Target, an HTH hxlR-type domain-containing protein from Pseudomonadota: MSKLFDITLREDRVLLDLLGDKWTILVFGSLCDHQGRRRFNAIRRDISGISQKSLIQCLRRLERNGLVKRHVIDTAPLGVEYSFTELGRTLNEPVSSLLAWTAAYGGAVRAAQNAHDERISTFEQRDSRQSA

Starting nanobody, numbered sequentially along the chain: QVQLQESGGGLVQPGGSLRLSCTASESLGIFLQVGWYRQISGKERELVARIKAGGDYIDYSDSVKGRFTITRDNTKNTVYLQMNSLKRGDTAVYYCNALKVLVSGVRDIWGQGTQVTVSS

Co-folded model of the target and the binder:
Amino acid sequence: MSKLFDITLREDRVLLDLLGDKWTILVFGSLCDHQGRRRFNAIRRDISGISQKSLIQCLRRLERNGLVKRHVIDTAPLGVEYSFTELGRTLNEPVSSLLAWTAAYGGAVRAAQNAHDERISTFEQRDSRQSA
Amino acid sequence: QVQLQESGGGLVQPGGSLRLSCTASESLGIFLQVGWYRQISGKERELVARIKAGGDYIDYSDSVKGRFTITRDNTKNTVYLQMNSLKRGDTAVYYCNALKVLVSGVRDIWGQGTQVTVSS
């Protein structure tokens, strides 16, 4: 009996919800950039705008899902470091590809947003003049 | 950790052709762009051709336009440089390059190079 049929469950949607969080993608990317291992405070510095609370929550979710491991580092003061599990490393390509896409097409997305907003503003301005 | 492996270099007569291959150890989709540079002996490394991740932008140096063609095969994680109408001035070490997007910047990844020699 092939194991392939055992892995096609509805549970995939729960994992997509995990990855759909913007902090999760960026935290994972920070680890990718640093060979899958990085200190807590360094991850926070890599990601502009993340709060300590948000970073802790994100890392706890990744740990619960078996994607990272937490390590206490014997330094003074004690440090905390996170690293990929073997399972976590399987996300390197998907996350890297998403980052490449955003770099390549972010300008086009911004242009589309601006064009849409201009069209909506023009409609609202025309409607206001007609109502007055 | 991503590695680029070039192949296809060699000795060829003027007017001849070669095809260089650059195979990545991971999907080409992780790169913003992939391309070829060359180093002519005694000179700085210079752009030859590059192709962006979506394939919608290709850039050639003036010295190779119309003679060289860059293509990519995503199923083989490979970028090719077809070099036609080769001249003695094309003799160089050819390097594959890829730009990987990071959270906080970009990183250049280089192959080890392959020698192309054009002589009669």

All structures and binding changes here are computed predictions, and none has been confirmed by measurement.

## Step 1: G29S+F31L+G54Y

In the binder's CDR1, G29 grazes target S97 and A100, and F31 grazes A100. In CDR2, G54 only brushes target Y105. Given these substitutions, the binder is predicted to bind better, and it becomes the current lead.

S29 hydrogen-bonds to target S97 through both side chain and backbone, while L31 still just skims A100. Y54 lies against target A100, W101, A104 and Y105 and hydrogen-bonds to the S97 backbone. The binder's G55 backbone also gains a hydrogen bond to target Y105. An aromatic ring plausibly suits this largely nonpolar patch, though the credit cannot be divided among the substitutions.

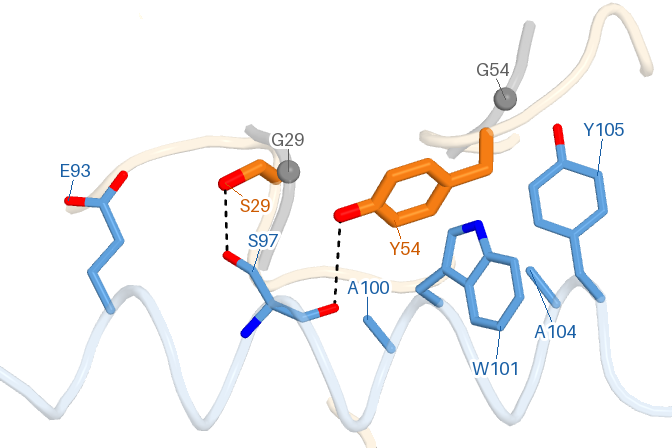
G54Y and G29S near target S97, A100, W101 and Y105, with old side chains gray, new ones orange and target residues blue. The close-ups each come from a single predicted structure, whose polar contacts are dashed; the text goes by what most predictions agree on, which may be fewer bonds.

## Step 2: S29A+L31I+V103I

Binder S29 hydrogen-bonds to target S97, and L31 skims A100. In CDR3, V103 rests against target G29 and D46, with a backbone hydrogen bond to D33. Honestly, this mutant looks like a large step backward in predicted binding.

No reliable pose emerges, so new contacts cannot be read. Losing the serine hydroxyl or crowding the valine site could be responsible.

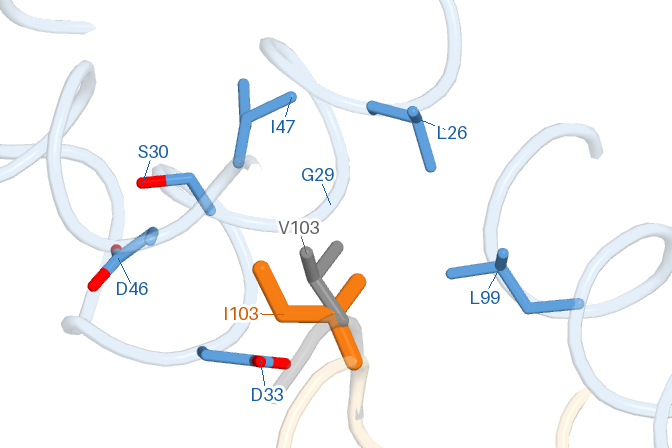
V103I beside target L26, G29, D33 and D46.

## Step 3: S29L+I30G+R107E

Binder S29 bonds to target S97, I30 leans on E93 and S96, and R107 in CDR3 hydrogen-bonds to the D33 backbone. The binder bearing these substitutions is predicted to fall far short of the current lead.

Its placement is uncertain. Leucine lacks a hydroxyl, glycine removes a packing side chain, and glutamate puts negative charge near the target's acidic D33. Any of these might hurt.

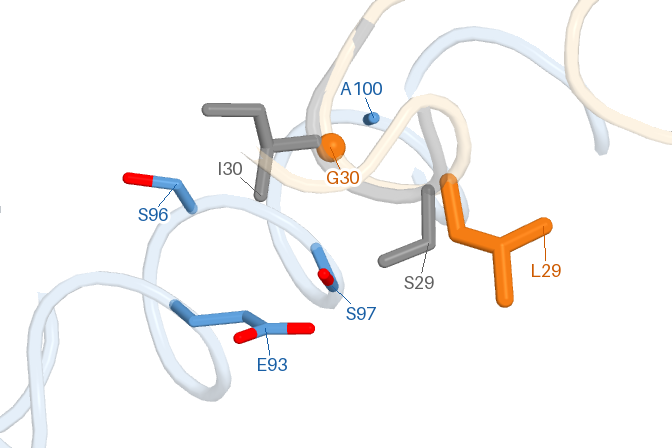
I30G and S29L near target E93, S96 and S97, with the variant laid onto the earlier design's pose.

## Step 4: S27Q+Y54D+L102Y

Binder S27 in CDR1 touches and hydrogen-bonds to target E93. Y54 covers the patch around target W101, and L102 in CDR3 sits against D33. This variant is expected to leave the binder much less able to bind.

The model cannot settle on a complex. A short, charged aspartate seems a poor replacement for a ring on a nonpolar surface, though the two larger side chains may also interfere.

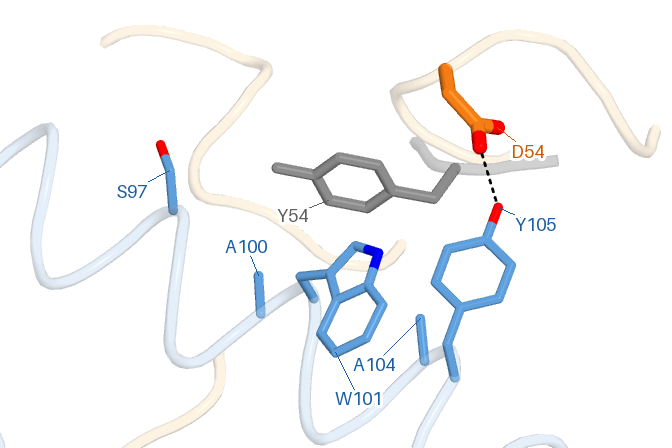
Y54D facing target A100, W101, A104 and Y105.

## Step 5: I30N+K100T+V103L

Binder I30 contacts target E93 and S96, K100 in CDR3 brushes S96, and V103 meets G29, D33 and D46. If you make these substitutions, predicted binding drops sharply.

There is no dependable pose to inspect. Asparagine may pack less well than isoleucine, and this is another setback involving a larger residue at binder position 103.

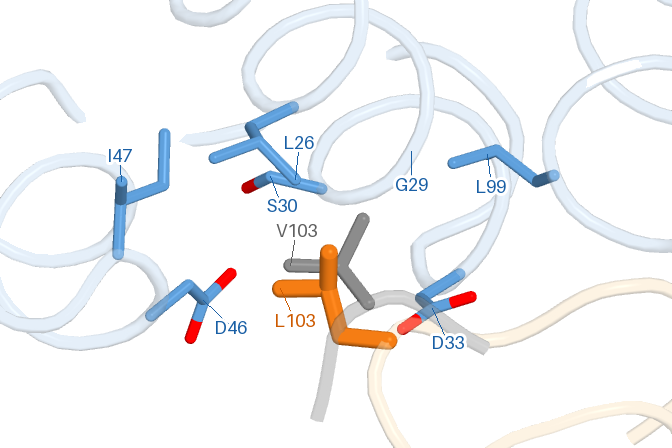
V103L among target L26, G29, D33 and D46.

## Step 6: S27D+Y54F+K100E

Binder S27 hydrogen-bonds to target E93, Y54 bonds to the S97 backbone while covering the W101 patch, and K100 lightly touches S96. With these substitutions, the binder is expected to bind far worse.

The binding geometry is unresolved. Aspartate could repel target E93, and phenylalanine keeps the ring but gives up its hydrogen-bonding hydroxyl. The charge reversal at binder position 100 is a further suspect.

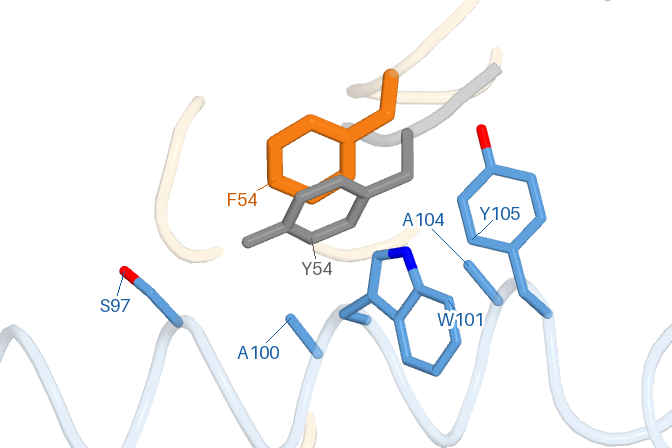
Y54F near target S97, W101 and Y105.

## Step 7: S27D+I30V+R107K

Binder S27 and I30 both meet target E93, I30 also reaches S96, and R107 bonds to the D33 backbone. In the predictions, this mutant looks like a big step backward.

No convincing complex forms in the model. Two of the substitutions are conservative, which makes an acid next to target E93 a tempting explanation, but shorter side chains at binder positions 30 and 107 could matter too.

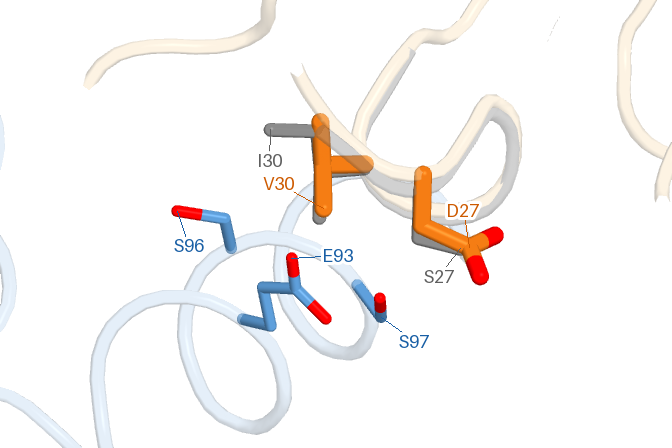
I30V and S27D beside target E93 and S96.

## Step 8: L32Y+K100R+V101L

Binder L32 in CDR1 rests on target A103 and A104. K100 grazes S96, and V101 in CDR3 fits against L99, A100 and A103. The binder bearing these substitutions is computed to badly underperform the current lead.

It cannot be placed with confidence. All three side chains grow, and the alanine-rich face of the target helix may leave no room at such close range.

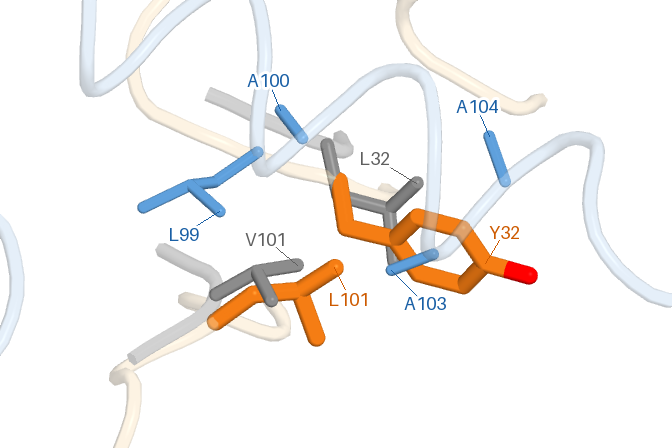
V101L and L32Y along target L99, A100, A103 and A104.

## Step 9: S29G+L32A+Y54G

Binder S29 bonds to target S97, L32 contacts A103 and A104, and Y54 spans the W101 patch. This variant is predicted to leave the binder less able to bind.

Binder G29 keeps only the backbone bond to target S97, and A32 meets A100 instead. G54 forms a backbone bond to target Y105, replacing the one from G55, but the ring's contacts are gone. Binder V101 loses target L99 and A100, while V103 gains S30 and S104 gains D46. Those gains apparently do not offset the thinner coverage of the helix.

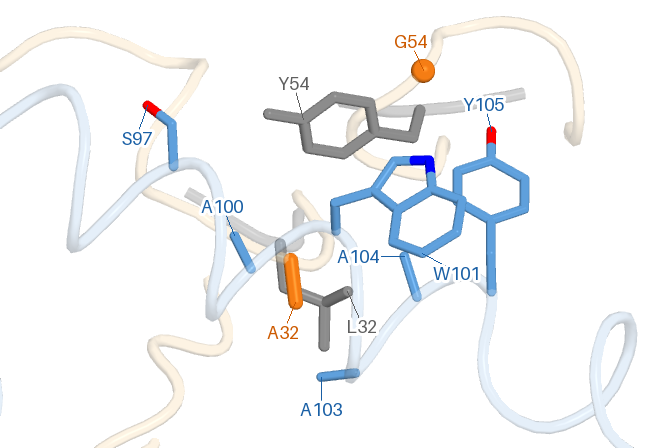
Y54G and L32A near target A100, W101, A103, A104 and Y105.

## Step 10: L31Y+L102R+V103W

Binder L31 skims target A100, L102 lies against D33, and V103 contacts G29 and D46 while its backbone bonds to D33. Make these substitutions and predicted binding falls steeply.

No trustworthy pose is found. Arginine might seem a natural partner for target D33, but any benefit could be swamped if tryptophan is too bulky for the valine site.

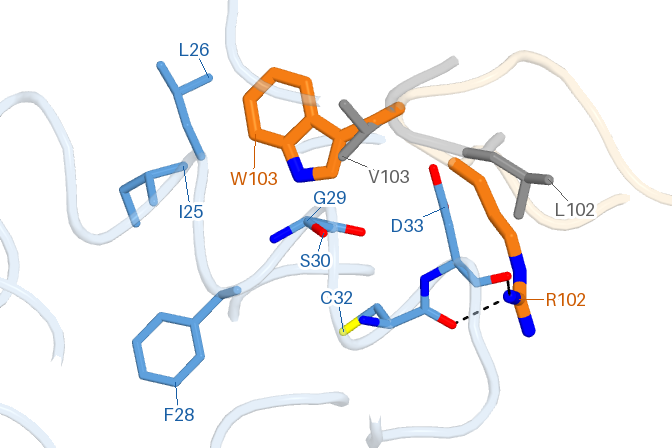
V103W and L102R near target L26, G29, C32 and D33.

## Step 11: K52F+G55E+Y57K

In CDR2, binder K52 and Y57 have no persistent target contact, and the G55 backbone hydrogen-bonds to target Y105. Given these substitutions, the binder is predicted to bind better, and it takes over as the current lead.

F52 and K57 also stay off the target. E55 now rests against target Y105, and the backbone bond to that residue comes from binder Y54. Binder S104 picks up contact with target D46. The loop may be seated more favorably, but no single substitution can be credited.

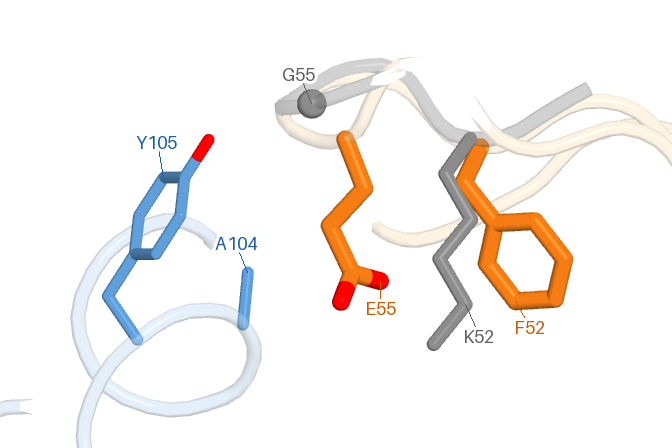
G55E and K52F, with target A104 and Y105.

## Step 12: S29G+L32A+E55G

Binder S29 hydrogen-bonds to target S97, L32 sits on A103 and A104, and E55 leans on Y105. Frankly, the modelled binding looks like a large step backward.

Binder G29 and G55 make only backbone bonds, to target S97 and Y105 respectively, and A32 just grazes A100. Binder Y54 loses its backbone bond to target Y105. As in step 9, trimming side chains seems to remove useful packing, here even with the tyrosine retained.

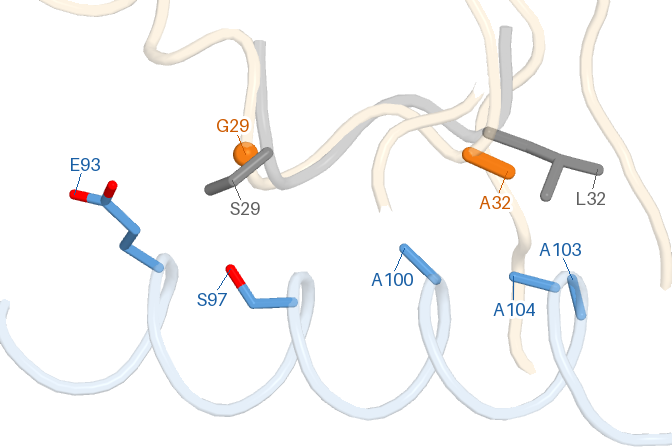
S29G and L32A near target S97, A100, A103 and A104.

## Step 13: A53I

Binder A53 in CDR2 makes no lasting contact with the target. The binder bearing A53I is predicted to outperform the current lead, and replaces it.

I53 also stays clear of the target, and binder S104 loses its packing against target D46. The contacts do not explain the gain. A branched side chain might steady the loop carrying Y54, but that is conjecture.

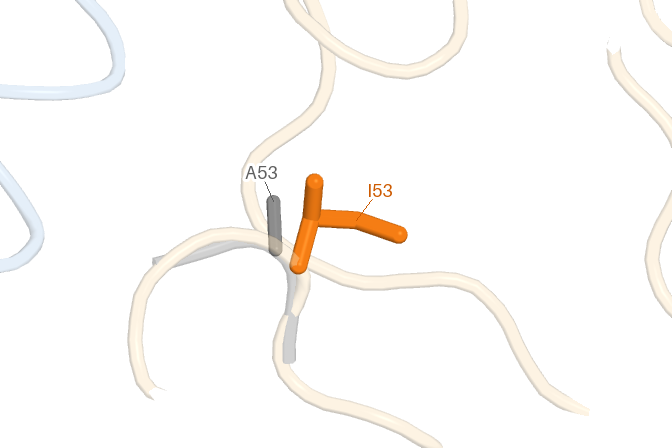
A53I, with no target residue close enough to be drawn.

## Step 14: L32V+V103N+S104Y

Binder L32 contacts target A103 and A104. V103 now nestles against target L26 and G29, with its backbone bond to D33, and S104 brushes D33 and D46. This variant is expected to be far less able to bind.

Its pose is too uncertain to interpret. Polar asparagine may be ill-suited to the surface around target L26, while the shorter valine and bulkier tyrosine could each spoil the fit.

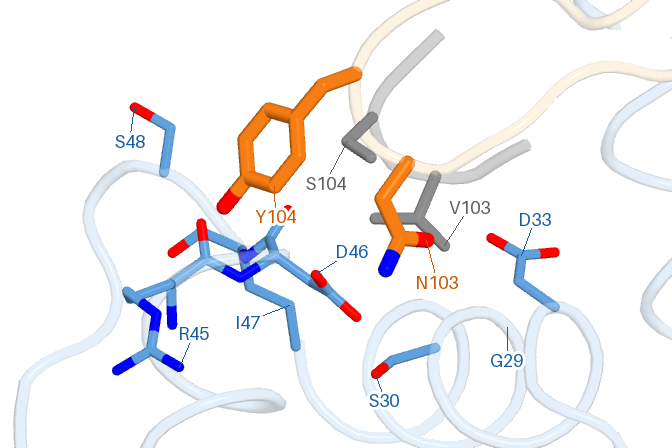
V103N and S104Y near target G29, D33 and D46, with the variant laid onto the earlier design's pose.

## Step 15: S27A

Binder S27 touches target E93 and hydrogen-bonds to it. If you make S27A, predicted binding stays about where it is, and the current lead is kept.

A27 loses the bond and only grazes target E93. This hydrogen bond thus appears to contribute little, perhaps because water can replace it. The earlier setbacks involving glutamine or aspartate here more likely reflect their size, their charge or the accompanying substitutions.

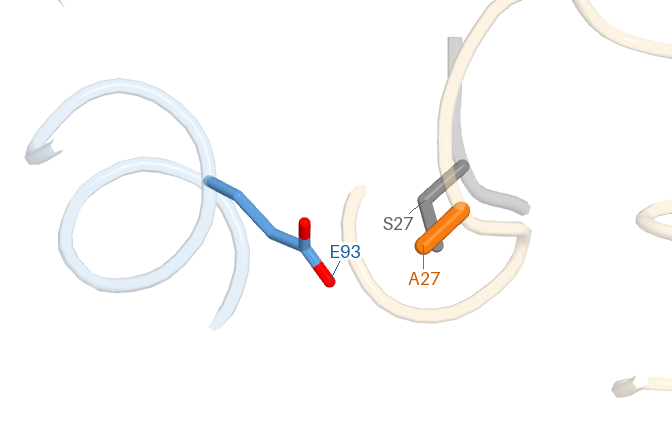
S27A beside target E93.

## Step 16: E55A+V101A+S104G

Binder E55 rests on target Y105, V101 fits against L99, A100 and A103, and S104 lightly touches D33 and D46. With these substitutions, the binder is predicted to bind much worse.

Binder A55 and G104 have no stable target contact, and A101 only skims target D33, L99, A100 and A103. Binder L32 gains target A100, but the S29 backbone and Y54 lose their bonds to target S97. Smaller side chains seem to loosen the interface beyond the substituted positions.

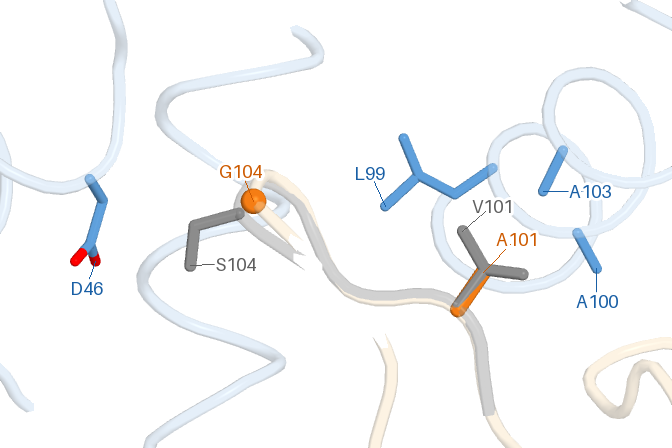
V101A and S104G near target D46, L99, A100 and A103.

## The best design

The best design comes from step 13 and carries G29S+F31L+K52F+A53I+G54Y+G55E+Y57K. It is predicted to bind far better than the start, with moderate confidence in the modelled interface.

Its sequence: QVQLQESGGGLVQPGGSLRLSCTASESLSILLQVGWYRQISGKERELVARIFIYEDKIDYSDSVKGRFTITRDNTKNTVYLQMNSLKRGDTAVYYCNALKVLVSGVRDIWGQGTQVTVSS

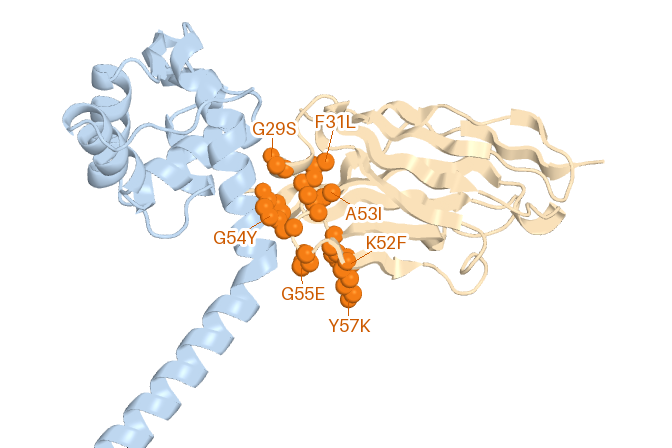
The whole final complex, with the target pale blue, the binder pale orange and side chains that differ from the start as orange spheres.

## What this target wants

The predictions favor close, largely nonpolar coverage of the target's helical surface from L99 to Y105. The binder supplies this with medium aliphatic side chains at L32 and V101, and with a tyrosine at 54 that both packs and hydrogen-bonds. Binder E55 adds contact with target Y105. At binder position 53, isoleucine is favored over alanine without touching the target.

Near target E93 to S97, the favored binder residues are a small hydrogen-bonding serine at 29 and a hydrophobic isoleucine at 30. Binder E26 bonds to target N92 but is untested, and position 27 accepts serine or alanine. Around target D33, the favored arrangement has binder L102 packing, R107 bonding to the target backbone, and a compact V103 that bonds through its own backbone and fits against target L26 and G29.

The predictions discourage shrinking the main packing residues, enlarging binder positions 32, 101 or 103, and placing acids near target E93 or D33. Most of these preferences are inferred from combined substitutions, so they are firmer as a pattern than at any single position.